Biochemist: A histidine at the end of a helix sits amid the site on this Vibrio GNAT-family acetyltransferase. The target sequence: MTMEWLPAEDKHFARVLTRTNMTPYYDKYGIHWDDEMFDESWLHFDNFEIYNSGQRVGIVRFSHDDNAVYLRDLQIDAHHQNKGAGAATIHFAKQYCQQAAKSELRLRVFSDNPAKALYERLGFVTVGTDDSLIRMATPV

The starting antibody Fv, each chain numbered sequentially: VH: QVKLQQSGAEFVKAGASVKLSCKTSGYSFTNYGMHWVKQSPGQGLEWIGEIDNGDGKTNYNQKFKGKATLTVDKSSSTAYMHLNSLTSEDSAVYYCTSVKFNYSSWGQGTTVTVSS VL: DIELTQSPLSLPVSLGDQASISCTSSQSPDDDDSFSFLHWYLQKPGQSPKLLIYTVSNLASGVPDRFSGSGSGTDFTLKISRVEAADLGIYFCSQLAPRSLTFGGGTKLEIK

In silico complex, binder last:
């Protein structure tokens, strides 16, 4: 497995993948998916495409504030899920956090998203809850 | 290194139009937006609008709707702003800039001088 | 629409003085659900604006540590611990938000 995280060039791929993966949760919790808000966040965040052995398998997107890096989006294509790309990308996110000189990596995840268990195994702990969303953090 | 190179000064008569350019290098053009900013004599910075370099979608400050039109050419990594129906109030320095949460790069500015 | 109010509009100083510039936003750039970010720029005479501080308090590359940014909610501050000649110019706060980019009115830092 040869993983690469490259500056993203394809907003359409990222939007479609994120919408596809997140629609079941948005529908369940009554949240309207907004293509325009995704597109605006694309212009503001630091966006990467995930490659496994030369194949594009997903995206990962960041911002940060004074203290923490925020993992704004991590999406793996369904055909490539559960093959270690998510875990490898969290390792990349911790390196990104170190390079930005921030002490903490933060994310939000729906309470019933299986990714929550992955984040717990990788050192994230729950630090708060907002309705259906769980805020998680790990020291870096 | 990221570079935003703007076109040269424009000296035009009232009623004319002008098209300014902003050629970029050193970053992934389509991963960024381009903002245009007006600076009038008296130092204020006024946002004109933004364009998504990847798909050409625009958002304008209401004040500049109908005055400014933003476009991009992805093949040359160049952004453009067209200003129509020029008056002396359009005399200013115009900047292009790309901005993200942790990043900002500005062109050197293009001076537009409108004569009656 | 977001409005940014800077004060003072003019700040005369002597070299070596501490300087402080405030910026108040009509809409808070909260961090968790907001795609809104507050930045500070310096524009020296004859130059384009240059990023000094991004997202409230982070120094941009190459900016000396005598500059600092702070704030929360709607109120933000830029400080210079010891003003040097290279620091003279006009300071702008700016808020990058979905479909908008707003600038404060500017603060001219100049010699008394």
């Amino acid at each position: 497995m040869t993983m690469e995280w490259l500056p993203a060039e394809d907003k359409h791929f990222a939007r479609v993948l994120t919408r596809t993966n997140m629609t079941p949760y948005y529908d369940k919790y009554g949240i309207h998916w907004d293509d325009e808000m995704f597109d605006e966040s694309w212009l503001h965040f630091d966006n990467f495409e995930i490659y496994n052995s030369g194949q594009r398998v997903g995206i990962v997107r960041f911002s940060h504030d004074d203290n923490a890096v925020y993992l704004r989006d991590l999406q793996i294509d369904a055909h490539h899920q559960n093959k270690g790309a998510g875990a490898a990308t969290i390792h990349f996110a911790k390196q990104y956090c170190q390079q930005a000189a921030k002490s903490e990596l933060r994310l939000r995840v729906f309470s019933d998203n299986p990714a929550k268990a992955l984040y717990e195994r990788l050192g994230f702990v729950t630090v708060g809850t907002d309705d259906s969303l769980i805020r998680m953090a790990t020291p870096v | 290194q990221v570079k935003l190179q703007q076109s040269g000064a424009e000296f035009v008569k009232a009623g004319a139009s002008v098209k300014l350019s902003c050629k970029t290098s050193g970053y992934s053009f389509t991963n960024y937006g381009m903002h245009w900013v007006k600076q009038s004599p008296g130092q204020g910075l006024e946002w004109i609008g933004e364009i998504d370099n990847g798909d050409g979608k625009t958002n304008y400050n209401q004040k500049f709707k109908g005055k400014a039109t933003l476009t991009v050419d992805k093949s040359s990594s160049t952004a453009y702003m067209h200003l129509n129906s020029l008056t002396s109030e359009d005399s200013a320095v115009y900047y292009c800039t790309s901005v993200k949460f942790n990043y900002s790069s500005w062109g050197q500015g293009t001076t537009v001088t409108v004569s009656s | 629409d977001i409005e940014l109010t800077q004060s003072p509009l003019s700040l005369p100083v002597s070299l070596g003085d501490q300087a402080s510039i405030s910026c108040t936003s009509s809409q808070s750039p909260d961090d968790d659900d907001s795609f809104s970010f507050l930045h500070w720029y310096l524009q020296k005479p004859g130059q384009s604006p240059k990023l000094l501080i991004y997202t409230v308090s982070n120094l941009a590359s190459g900016v000396p540590d005598r500059f600092s940014g702070s704030g929360s909610g709607t109120d933000f501050t830029l400080k210079i611990s010891r003003v040097e000649a290279a620091d003279l110019g006009i300071y702008f706060c700016s808020q990058l938000a979905p479909r908008s980019l707003t600038f404060g009115g500017g603060t001219k830092l100049e010699i008394k």

Structural biologist: That is the target's His44, surrounded by CDR-H3, CDR-L1 and CDR-L3. Every structure and binding effect here is a computed prediction, not a measurement.

Biochemist: Does heavy-chain N31T with light-chain F35Q impair binding?

Structural biologist: Yes, predicted binding is impaired. Light-chain Phe35 lies against the target's Met37, Ser41 and Phe45; polar glutamine keeps only Phe45. Heavy-chain Thr31 also lacks asparagine's hydrogen bond to target Asn47. Either loss could matter.

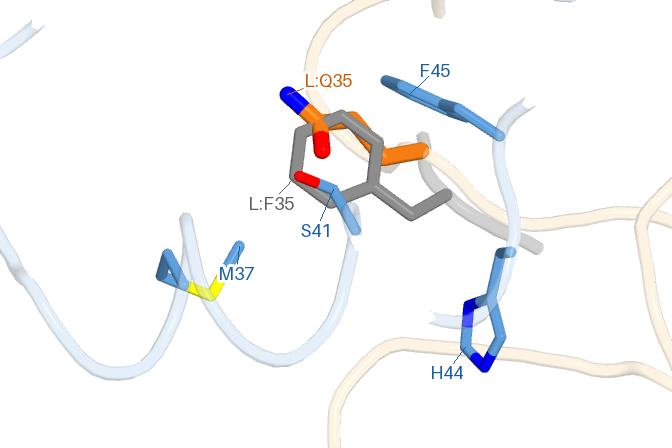
Light-chain F35Q near target Met37, Ser41 and Phe45, with the old side chain gray, the new orange and the target blue. The close-ups each come from a single predicted structure, whose polar contacts are dashed; the description keeps to bonds found in a majority of the models.

Biochemist: Following heavy-chain F101S, how does the binder compare?

Structural biologist: It is predicted to bind better and becomes the incumbent. Serine gives up the ring's packing on target Phe45, Asp46, Ser63 and His64, but keeps the backbone hydrogen bond with His44 and adds one to His64's backbone. A small polar residue apparently suits this CDR-H3 position.

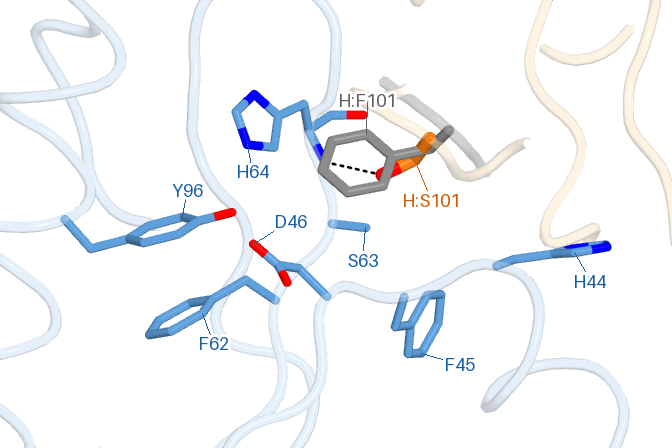
Heavy-chain F101S near target His44, Ser63 and His64.

Biochemist: Briefly, how does heavy-chain D52N with light-chain P98K and R99G change binding?

Structural biologist: It sharply erodes predicted binding. Neutral heavy-chain Asn52 loses the salt bridge to target Lys11, while both CDR-L3 replacements give up packing on target Glu40. The blame cannot be apportioned.

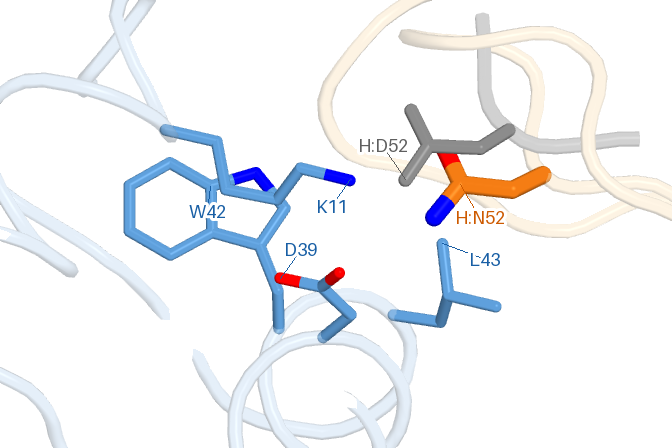
Heavy-chain D52N near target Lys11 and Leu43.

Biochemist: Explain what heavy-chain V99L does.

Structural biologist: It impairs modelled binding. Both side chains only graze the target, but heavy-chain Thr30 loses hydrogen bonds to target Glu9 and Trp42. Despite new contacts elsewhere, the extra bulk may displace CDR-H1.

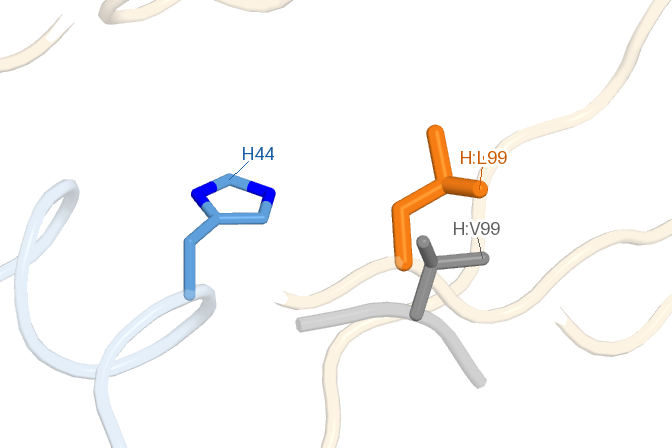
Heavy-chain V99L near target His44.

Biochemist: Give me a call on light-chain F37V, N58D and A97D: keep, cut or indifferent?

Structural biologist: Cut; predicted binding worsens greatly. Asp58 gains a salt bridge to target Lys102 and Asp97 a backbone hydrogen bond to His44, but Val37 loses the ring's packing on His44 and Ser63. That loss may outweigh both gains.

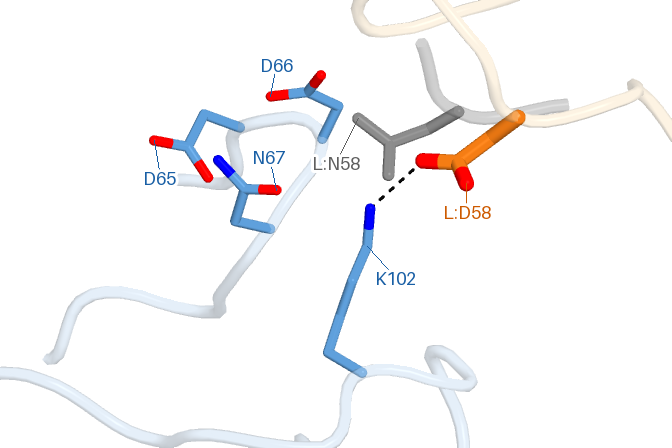
Light-chain N58D near target Asp66 and Lys102.

Biochemist: Evaluate heavy-chain T30H, N31Y and G33W against the incumbent.

Structural biologist: This mutant probably underperforms by a wide margin, and no reliable pose emerges. Three bulky rings replace small CDR-H1 residues that hydrogen-bond to target Glu9, Trp42 and Asn47 or brush Leu43. Crowding is plausible.

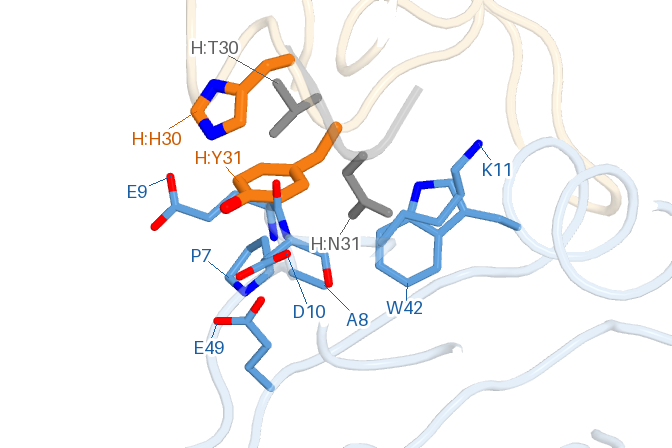
Heavy-chain T30H and N31Y, laid onto the earlier pose, near target Ala8, Glu9 and Trp42.

Biochemist: Does heavy-chain G33F alone impair binding?

Structural biologist: Yes, severely in the prediction, again without a dependable placement. Glycine sits just off target Leu43, and I infer there is no room for a ring.

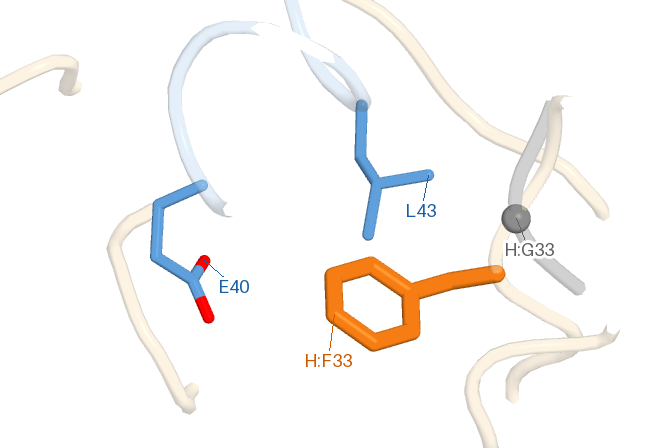
Heavy-chain G33F near target Glu40 and Leu43.

Biochemist: Following heavy-chain G33A with light-chain S34T and R99F, how does the binder compare?

Structural biologist: It is expected to bind better, so all three carry forward. Heavy-chain Ala33 nestles against target Leu43, suggesting a methyl fits where rings do not. Light-chain Phe99 retains the contacts with target Glu40 and spreads onto Glu36 and Met37, while Thr34 makes no consistent contact. No single replacement can claim the gain.

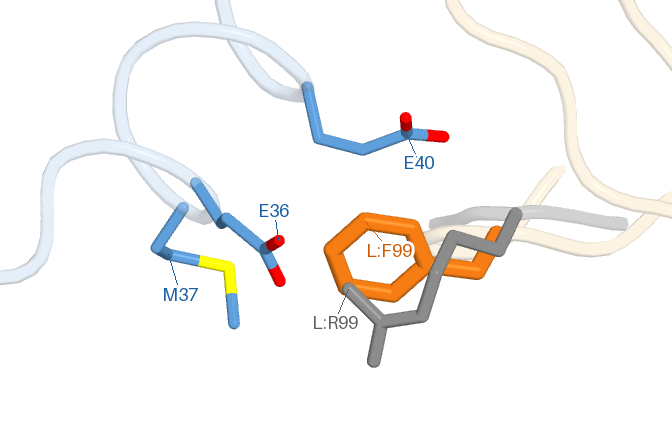
Light-chain R99F near target Glu36, Met37 and Glu40.

Biochemist: How does heavy-chain K100L with light-chain L96N change binding?

Structural biologist: It greatly erodes computed binding. Heavy-chain Lys100 hydrogen-bonds to the backbone of target Trp42, Leu43 and Phe45, probably capping the helix end, which leucine cannot do. Light-chain Asn96 also loses leucine's snug contact with target His44.

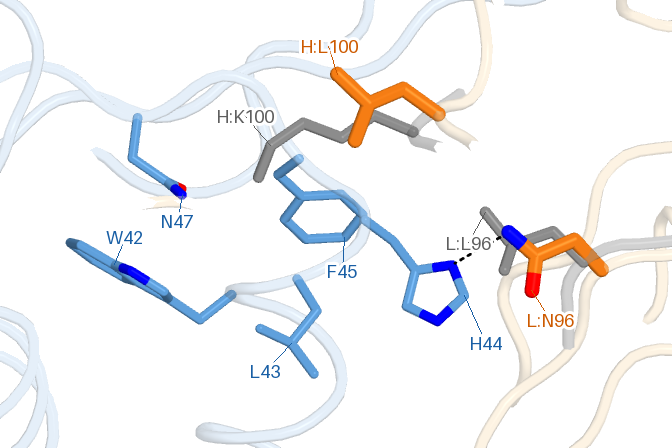
Heavy-chain K100L and light-chain L96N around target Trp42, Leu43, His44 and Phe45.

Biochemist: Explain what heavy-chain N31K, D55W and K57R do.

Structural biologist: Together they strongly impair predicted binding. Lys31 drops the hydrogen bonds to target Ala8 and Asn47. Trp55 trades a salt bridge with Lys11 for packing on Lys11 and His12, and Arg57 switches its salt bridge from Glu36 to Glu40. The lost polar contacts may be the cost.

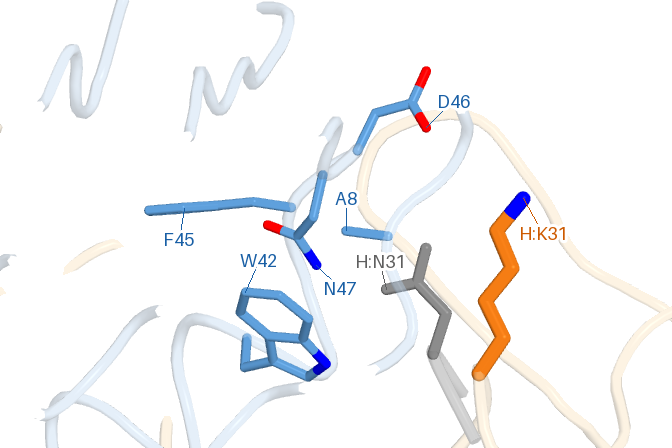
Heavy-chain N31K near target Ala8 and Asn47.

Biochemist: Keep, cut or indifferent on heavy-chain Y32L with light-chain L38F?

Structural biologist: Keep both; modelled binding improves. Direct contacts do not explain it: heavy-chain position 32 still only skims target Leu43, and light-chain 38 has no lasting contact. The loops may settle differently, since light-chain Asp32 and Asn58 gain hydrogen bonds to target Arg108 and Asp66, respectively.

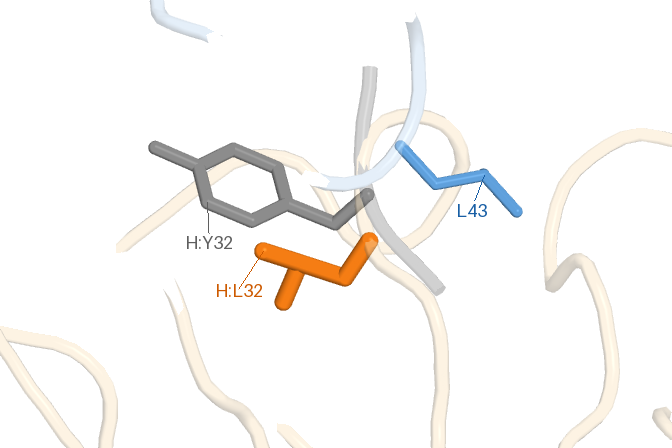
Heavy-chain Y32L near target Leu43.

Biochemist: Evaluate heavy-chain K57H and N59R with light-chain L96N.

Structural biologist: The mutant probably falls far below the incumbent. Heavy-chain Arg59 forms a salt bridge with target Glu36 as His57 lets go of it. Light-chain Asn96 again loosens the packing on target His44, a recurring suspect though never tested alone.

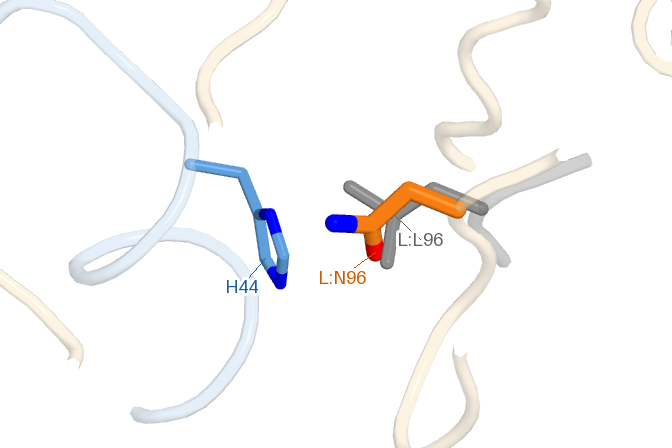
Light-chain L96N near target His44.

Biochemist: Does heavy-chain E50N impair binding?

Structural biologist: Yes, the predicted loss is large, even though it removes a like charge near target Glu40. Heavy-chain His35 loses its hydrogen bond to target His44, so Glu50 may help organize that pocket, but the contacts leave the cause uncertain.

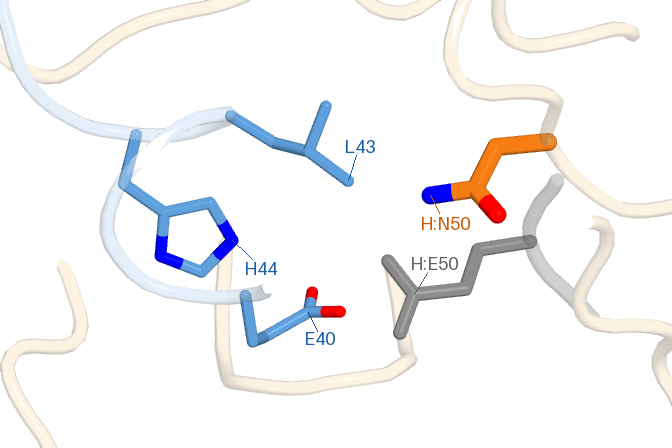
Heavy-chain E50N near target Glu40, Leu43 and His44.

Biochemist: Following heavy-chain N31K with light-chain D32R, how does the binder compare?

Structural biologist: It is predicted to bind worse. Heavy-chain Lys31 swaps the hydrogen bond to target Ala8 for packing on Pro7 and Glu9. Light-chain Arg32 removes a like charge near target Asp130, but loses the backbone hydrogen bond to Arg108 and may repel it.

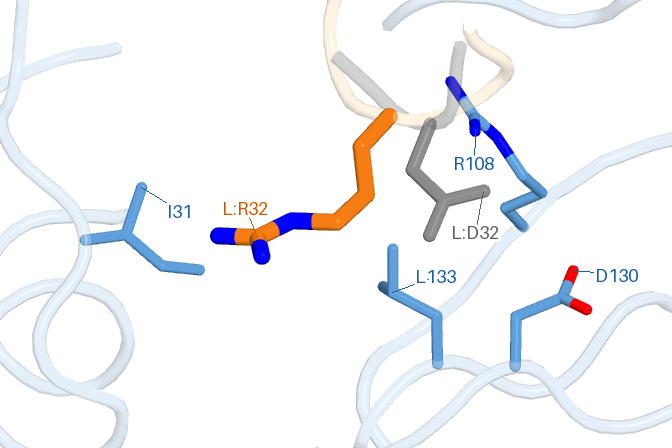
Light-chain D32R near target Arg108 and Asp130.

Biochemist: Which design comes out best?

Structural biologist: The one with heavy-chain Y32L, G33A and F101S and light-chain S34T, L38F and R99F. It has a confident modelled interface and is predicted to bind far better than the start: VH: QVKLQQSGAEFVKAGASVKLSCKTSGYSFTNLAMHWVKQSPGQGLEWIGEIDNGDGKTNYNQKFKGKATLTVDKSSSTAYMHLNSLTSEDSAVYYCTSVKSNYSSWGQGTTVTVSS VL: DIELTQSPLSLPVSLGDQASISCTSSQSPDDDDTFSFFHWYLQKPGQSPKLLIYTVSNLASGVPDRFSGSGSGTDFTLKISRVEAADLGIYFCSQLAPFSLTFGGGTKLEIK

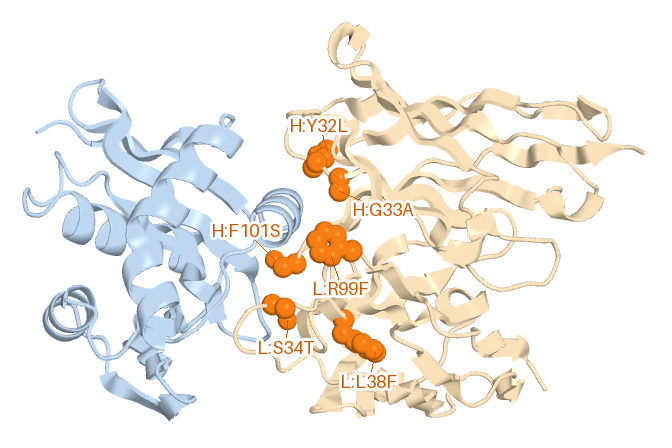
The final complex, target pale blue and binder pale orange, with changed side chains as orange spheres.

Biochemist: What does this target want from a binder?

Structural biologist: The predictions favor enclosing its His44 with light-chain Phe35, Phe37 and Leu96, while heavy-chain Lys100 bonds to the neighboring target backbone. They favor heavy-chain Asp52 and Asp55 facing target Lys11, hydrogen bonding from heavy-chain Asn31, and light-chain Phe99 along the helix, although these preferences rest on combined replacements.

Single replacements give firmer guidance, all on the heavy chain: use small, polar serine at 101, retain valine at 99, avoid a ring at 33, and keep Glu50 despite its acidic neighbor on the target. Avoid giving up established packing or hydrogen bonds for a new salt bridge.